# Shaping a minibinder against a carboxymuconolactone decarboxylase-like protein

Our target is a carboxymuconolactone decarboxylase-like domain-containing protein, and the site we care about is a largely helical surface bordered by loops.

Here is the target sequence, possibly a single domain: MQSRMPGIYSLAADGYQAMIALEAFIGRGGVPRSTLDLVRLRVSQINGCAVCVDMHARDAKKAGETDERIWSIAAWRETPYYSDEERAAFALAEAATRLADHPEGVSDAVWDEAADHYSEEDLAVLVMAIASINAWNRINATTRRPVAS

And here is our starting minibinder, 94 residues long: MKVKIYLDYGDDSDDSIEIDEGVKTLEEVKKLAVKILKDPELIKQFKKPDFLLEDMKEIFVYAELVEKKGKRYYSVAVASPDEMPKVIKLEIKN

The two are predicted to dock like this:
Amino acid sequence: MQSRMPGIYSLAADGYQAMIALEAFIGRGGVPRSTLDLVRLRVSQINGCAVCVDMHARDAKKAGETDERIWSIAAWRETPYYSDEERAAFALAEAATRLADHPEGVSDAVWDEAADHYSEEDLAVLVMAIASINAWNRINATTRRPVAS
Amino acid sequence: MKVKIYLDYGDDSDDSIEIDEGVKTLEEVKKLAVKILKDPELIKQFKKPDFLLEDMKEIFVYAELVEKKGKRYYSVAVASPDEMPKVIKLEIKN
């Protein structure tokens, strides 16, 4: 399967550079990498971005994530593999990804739980990371970027 | 002059390597970051094989100097379109 625009990141190099700058900010923040990996995977599943799902599952595995935590992330509410802090991040990520599905957007209950676990600074990083992965998903899904071979 | 290299420093990282290199500009920092990520012996020392760049990949590099809370370091993101950007920190010693 071929991308509709395989050269998008070269064609939009300045825009891609801005996305990379945002990732540099996210990466130097205080949100654990394991949380970012699993958030990125879960958001990518919700948005149906095949290349992103493959990428983030493989990256999490390479970074030492267990199979169970990777395989079960879509059902995180019903499995015992995640901390309360991680669960708060996943709930926030899902709500922020599904804004069109909820007239209230991100509920106070979801926000307050995340705010109980993350400092204001780290919560801001998490919010930016959620926005960033949604943007990557939209770029790749819109152009039908294939799973890397 | 020495540079202390951290891979994936989202949390406090205790893994770092020092190399004897001098950098004065962001362009030099970008080139050094790519050189580091293309060096299999350095990457092997970190035990993070997913950071090793392959020669055939198109590479984009972002770098900035961060001065925050008494710390001064270069934040660098090295990206290829088919991979998540790799974020590293380069701390100048002396």
């Amino acid at each position: 399967m071929q991308s509709r625009m395989p050269g998008i990141y070269s064609l939009a190099a300045d825009g891609y550079q801005a996305m990379i700058a945002l990732e540099a900010f996210i990466g130097r923040g205080g949100v654990p990498r394991s949380t970012l990996d699993l958030v990125r995977l879960r958001v990518s599943q919700i948005n149906g971005c095949a290349v992103c799902v493959d990428m983030h599952a493989r990256d999490a595995k390479k970074a030492g994530e267990t199979d169970e935590r990777i395989w079960s992330i879509a059902a995180w509410r019903e499995t015992p593999y995640y901390s309360d802090e991680e669960r708060a991040a996943f709930a926030l990520a899902e709500a922020a990804t599904r804004l069109a599905d909820h007239p209230e957007g991100v509920s106070d209950a979801v926000w307050d739980e995340a705010a109980d676990h993350y400092s204001e600074e780290d919560l801001a990083v998490l919010v930016m990371a959620i926005a960033s992965i949604n943007a990557w998903n939209r770029i790749n899904a819109t152009t039908r970027r294939p799973v890397a071979s | 002059m020495k540079v202390k290299i951290y891979l994936d420093y989202g949390d406090d990282s205790d893994d770092s390597i020092e190399i004897d290199e001098g950098v004065k500009t962001l362009e030099e920092v970008k080139k050094l970051a790519v050189k580091i990520l293309k060096d299999p012996e350095l990457i092997k020392q970190f035990k993070k094989p997913d950071f090793l760049l392959e020669d055939m990949k198109e590479i984009f590099v972002y770098a900035e100097l961060v001065e925050k809370k008494g710390k001064r370091y270069y934040s660098v993101a090295v990206a290829s379109p088919d991979e998540m950007p790799k974020v590293i920190k380069l701390e100048i010693k002396n």

At the outset, the binder's strands lie across target Y16, I20, A21 and A24. One binder loop reaches toward target E23, R40, M55 and H56, while acidic binder side chains pair with target R28, R33 and R145.

All structures and binding effects here are predictions, as none of these binders has been made or tested. We compare each mutant with the best design so far and carry a substitution forward only when it scores above that design. Substituted positions always belong to the binder.

## P to K at position 49

We begin with P to K at position 49, which leaves predicted binding about the same. Neither side chain makes lasting contact with the target from this loop. Elsewhere, binder K68 loses its salt bridge to target E121, at no evident cost.

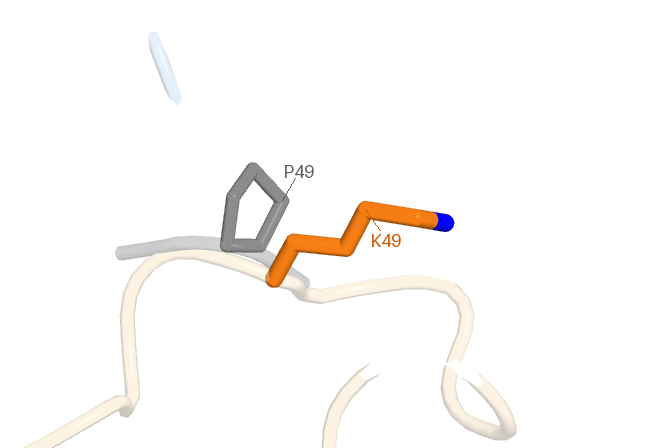
P to K at position 49, old side chain gray and new orange, with no target residue (blue in these close-ups) near enough to draw. These views use one predicted model apiece and draw its polar contacts as dashes; the discussion ignores those that don't recur across predictions.

## D to M at position 8

D to M at position 8 is predicted to improve binding. The loop aspartate rests against target R33 and forms a salt bridge with it, whereas methionine only grazes target G27. Meanwhile, binder Y9 settles against target R33 and binder S75 against target R28, although binder V66 leaves R28 and binder K68 loses its salt bridge to target E121.

Since methionine touches so little, the benefit may come from removing the aspartate and letting other residues resettle. We keep M8.

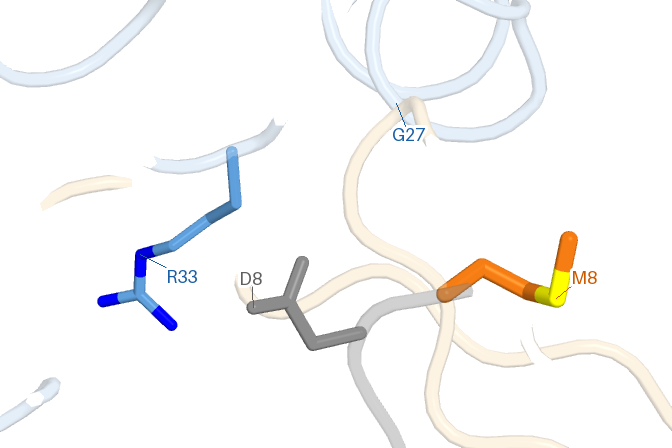
D to M at position 8, with target G27 and R33.

## G to L at position 10

Next, G to L at position 10 scores below the best design so far. This loop glycine skims target G27 and the stretch from G29 to P32. Leucine presses against P32, and binder V66 returns to target R28, but binder S75 loses its hydrogen bond and packing with that arginine. Those losses may outweigh the gains.

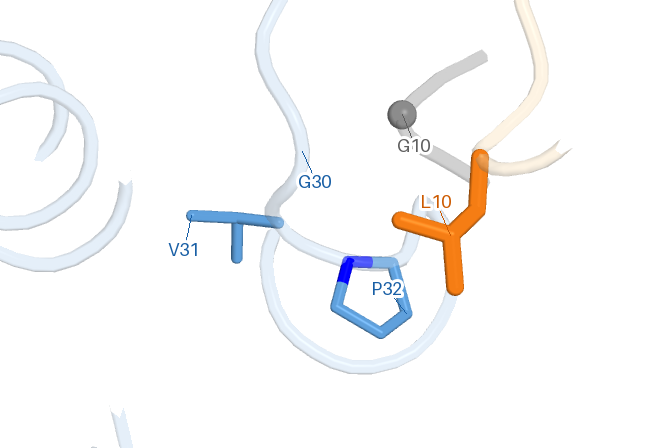
G to L at position 10, the old binder overlaid on the new pose, with target G30, V31 and P32.

## E to A at position 83

With E to A at position 83, predicted binding hardly moves. Both loop residues merely brush target M55, so the glutamate's charge and length appear to contribute little.

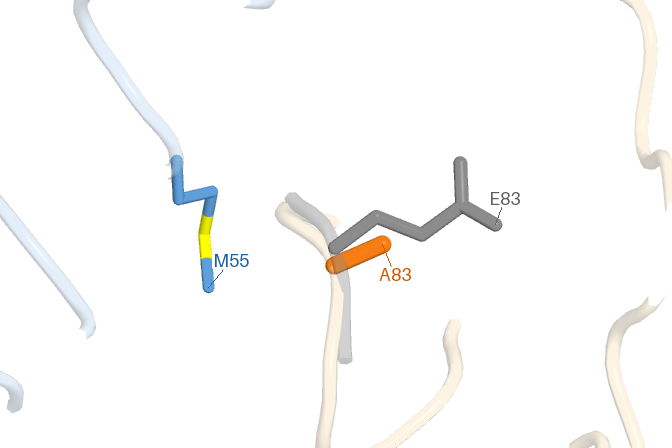
E to A at position 83, beside target M55.

## G to I at position 10

G to I at position 10 is predicted to impair binding. Isoleucine turns glycine's light touch into packing against target G30, V31 and P32. However, binder Y9 leaves target R33, and target R28 loses both its packing with binder Y73 and its hydrogen bond to binder S75. As with leucine, a local gain seems to be paid for elsewhere.

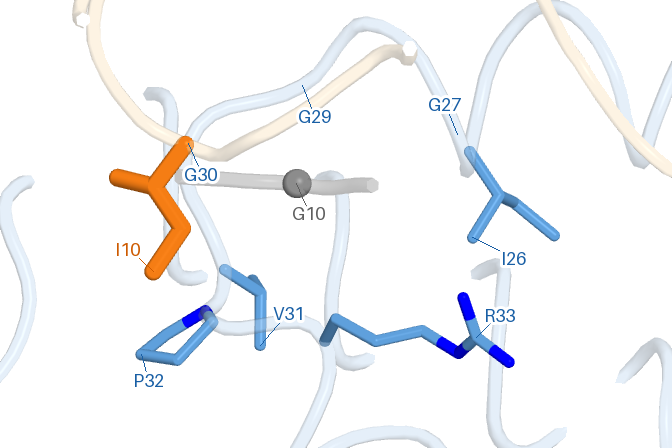
G to I at position 10, with target I26, G27 and G29 through R33.

## V to M at position 87

Predicted binding is weaker with V to M at position 87. From its strand, valine sits against target A24 and G27. Methionine keeps A24 but exchanges G27 for target E23. Binder M84 picks up target D59, while binder Y62 loses its packing with target I20, and binder Y73 and S75 lose contacts with target R28. Compact valine, which also favors strands, probably fits this close approach better.

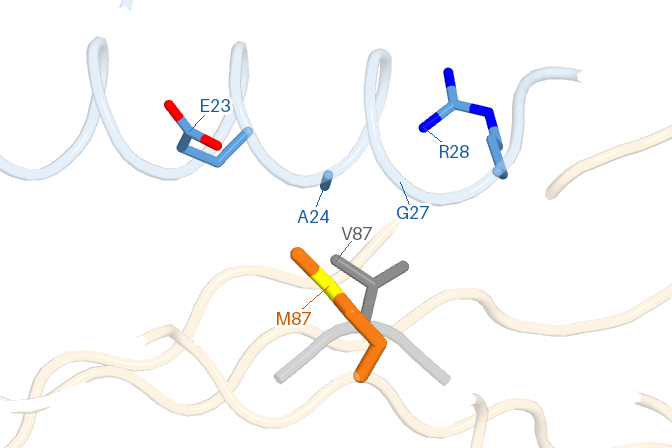
V to M at position 87, with target E23, A24, G27 and R28.

## F to D at position 51

F to D at position 51 scores below the best design so far. The loop phenylalanine lightly touches target R33, and aspartate lightly touches target K62 without forming a salt bridge. These faint contacts don't explain the drop.

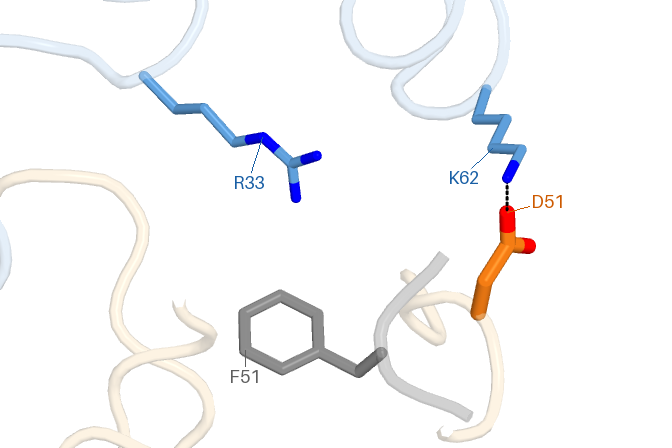
F to D at position 51, with target R33 and K62.

## V to E at position 61

Now take V to E at position 61: predicted binding is far weaker. Valine only grazes target Q17, while the mutant makes a backbone hydrogen bond to it and brings binder V66 against target R28. Nothing in those contacts accounts for the loss. One possibility is that the binder needs a hydrophobic residue on this strand to hold its own shape.

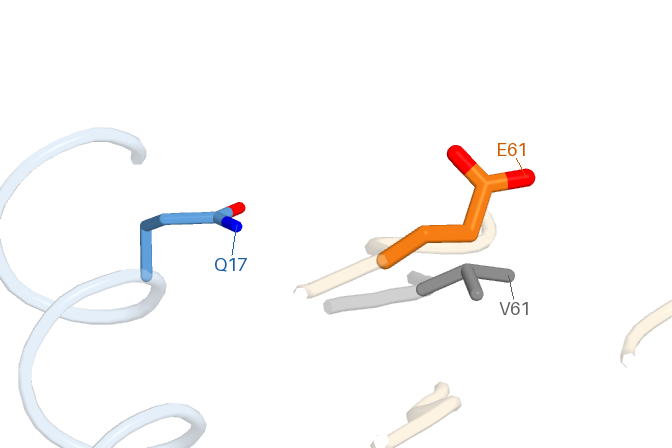
V to E at position 61, beside target Q17.

## M to E at position 8

M to E at position 8 is predicted to impair binding. Methionine's slight contact with target G27 disappears, glutamate finds no stable partner, and binder S75 stops packing against target R28. Both acidic residues now rank below methionine, which suggests that negative charge is unwelcome here, even with target R33 nearby.

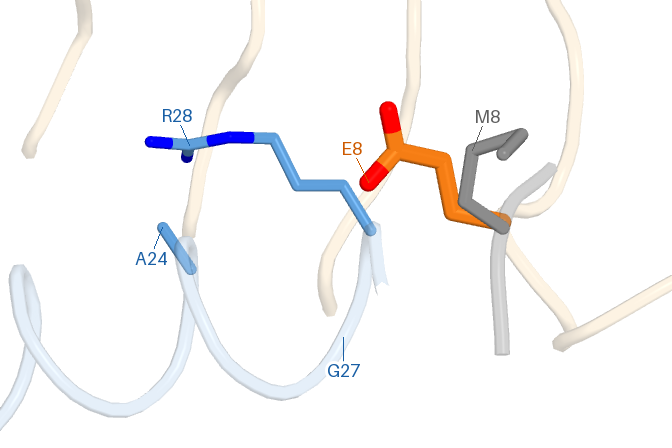
M to E at position 8, with target A24, G27 and R28.

## Y to T at position 62

Y to T at position 62 scores far below the best design so far. Tyrosine extends from its strand to cover target I20, A21 and A24, but threonine reaches only I20. Binder A77 also loses target A24, and binder V87 loses target G27. Alanines leave a shallow nonpolar patch on a helix, and a broad ring is likely much better at covering it.

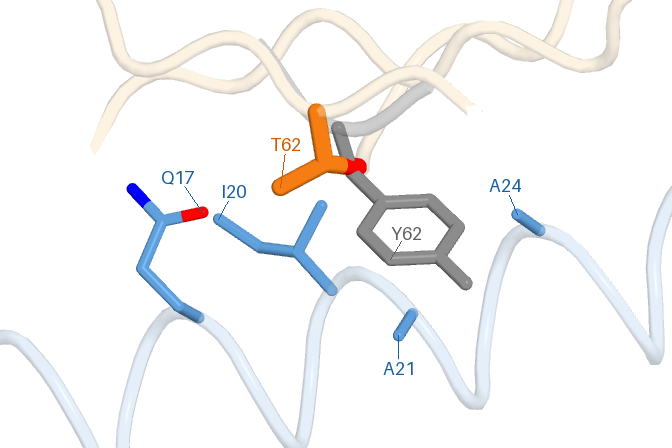
Y to T at position 62, with target Q17, I20, A21 and A24.

## Y to W at position 9

Y to W at position 9 makes little difference to predicted binding. Either ring lies against target R33 from this loop. Aromatic faces pair well with arginine, and the larger one apparently adds nothing.

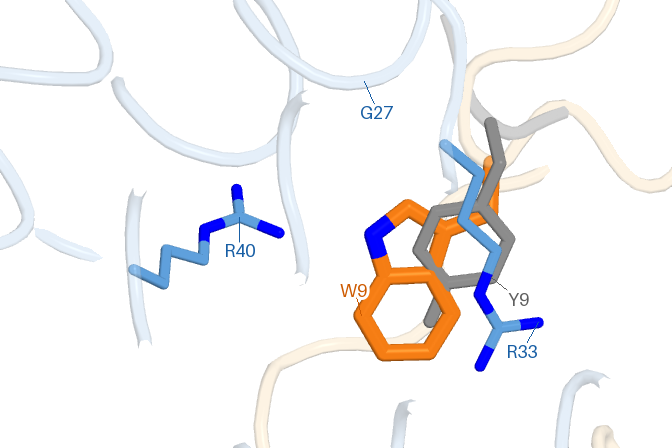
Y to W at position 9, with target G27, R33 and R40.

## D to S at position 11

D to S at position 11 scores about level with the best design so far. The loop aspartate leans on target P32, whereas serine just skims target G29 through P32, and binder M84 loses its packing with target H56. The aspartate seems dispensable, but without a gain we leave it in place.

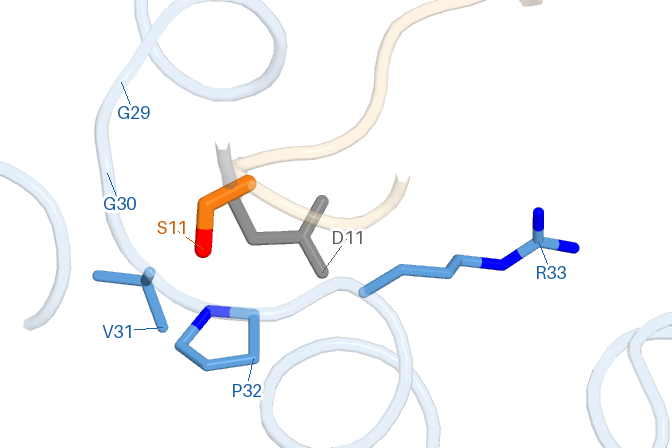
D to S at position 11, with target G29 through R33.

## Y to S at position 62

Y to S at position 62 is predicted to impair binding severely. Serine retains target I20 but gives up the tyrosine's contacts with target A21 and A24. Serine and threonine both offer a hydroxyl, as tyrosine does, so what they lack is most likely the ring's reach and surface.

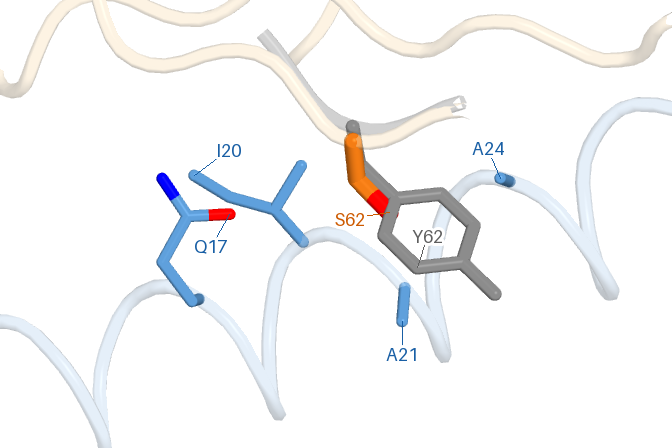
Y to S at position 62, with target Q17, I20, A21 and A24.

## M to F at position 84

With M to F at position 84, predicted binding is stronger. The loop methionine nestles among target E23, R40 and H56. Phenylalanine keeps these and adds target M55 and W136, and neighboring binder P85 now meets W136 too. Binder Y62 loses its packing with target I20, but stays on A21 and A24.

A rigid ring plausibly fills this partly aromatic pocket more completely than a flexible chain. We carry F84 forward alongside M8.

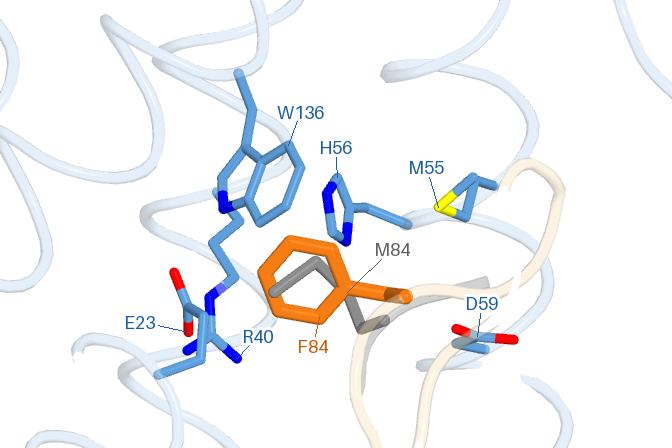
M to F at position 84, with target E23, R40, M55, H56, D59 and W136.

## M to R at position 8

M to R at position 8 leaves predicted binding essentially unchanged. Instead of brushing target G27, the side chain brings a positive charge near target R33. Elsewhere, target D59 gains a salt bridge with binder K86 but lies near the like-charged binder E83, and binder S75 loses its hydrogen bond to target R28. These effects may cancel. Notice that tolerating arginine fits the idea that this position mainly needs to avoid an acid.

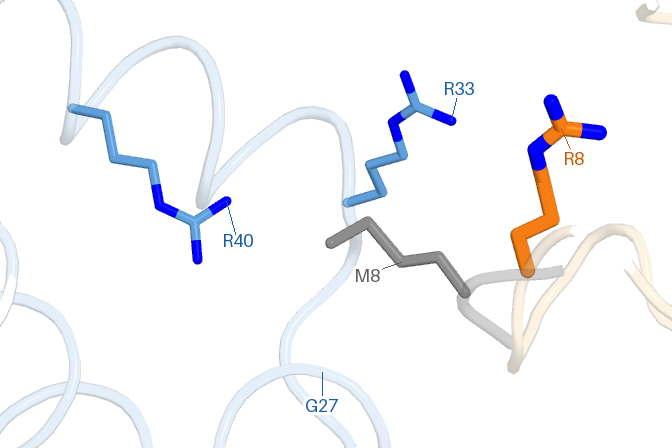
M to R at position 8, with target G27, R33 and R40.

## G to F at position 10

G to F at position 10 scores on a par with the best design so far. Glycine's glancing contacts with target G27 through V31 give way to a ring against target R33, and binder S75 again loses its hydrogen bond to target R28. The ring may compensate in a way leucine and isoleucine don't, though those mutants also lack F84. Either way, we can't say that only glycine fits.

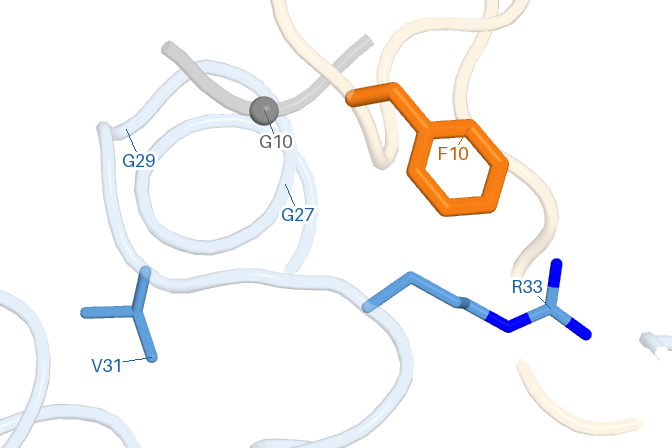
G to F at position 10, with target G27, G29, V31 and R33.

## F to E at position 84

Predicted binding is much weaker with F to E at position 84. All of the ring's packing with target E23, R40, M55, H56 and W136 is lost. Glutamate lies instead against target Y9 and Y16, hydrogen bonding to the latter. Burying a carboxylate beside target E23 would probably be costly, which may explain the move.

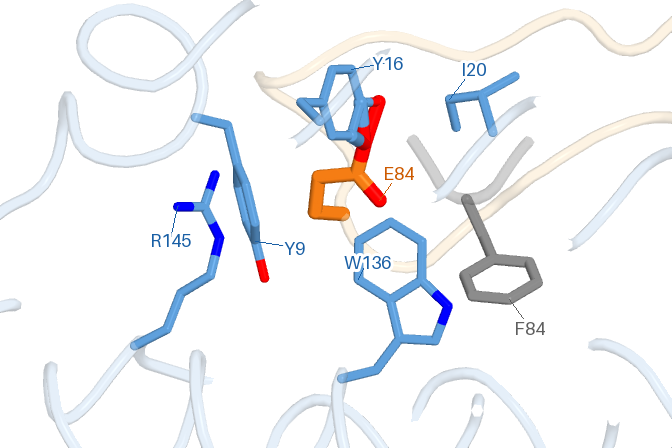
F to E at position 84, the old binder overlaid on the new pose, with target Y9, Y16, I20, W136 and R145.

## What this target wants from a binder

The best design overall combines D to M at position 8 with M to F at position 84. It scores far above the start, and its interface is predicted with confidence.

Its sequence is: MKVKIYLMYGDDSDDSIEIDEGVKTLEEVKKLAVKILKDPELIKQFKKPDFLLEDMKEIFVYAELVEKKGKRYYSVAVASPDEFPKVIKLEIKN

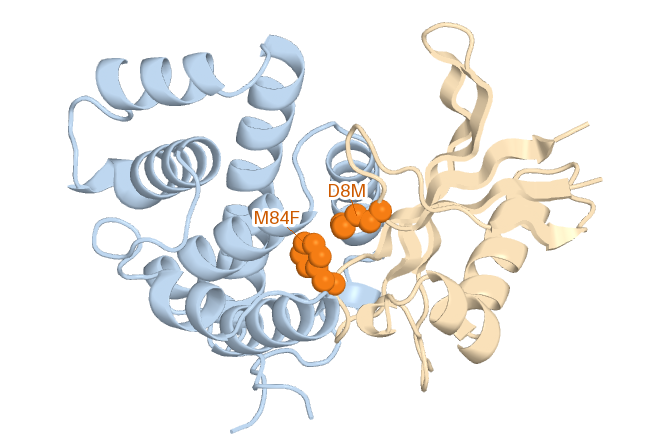
The final complex, target pale blue and binder pale orange, with the substituted side chains M8 and F84 as orange spheres.

So what should we take away? The predictions favor aromatic anchors: binder Y62 over target A21 and A24, and binder F84 in the pocket that includes target M55, H56 and W136. They also prefer compact valine to methionine at position 87, against target A24 and G27.

In the final model, binder F60 covers target Y16 and I20, and binder D50, E64, K68 and D82 form salt bridges with target R33, R28, E121 and R145, respectively. No mutant changes those positions, so their importance remains open.

Finally, the predictions favor avoiding small polar residues at position 62, leucine or isoleucine at position 10, and acids at positions 8, 51 and especially 61 and 84. At position 8, they prefer methionine even at the price of a salt bridge.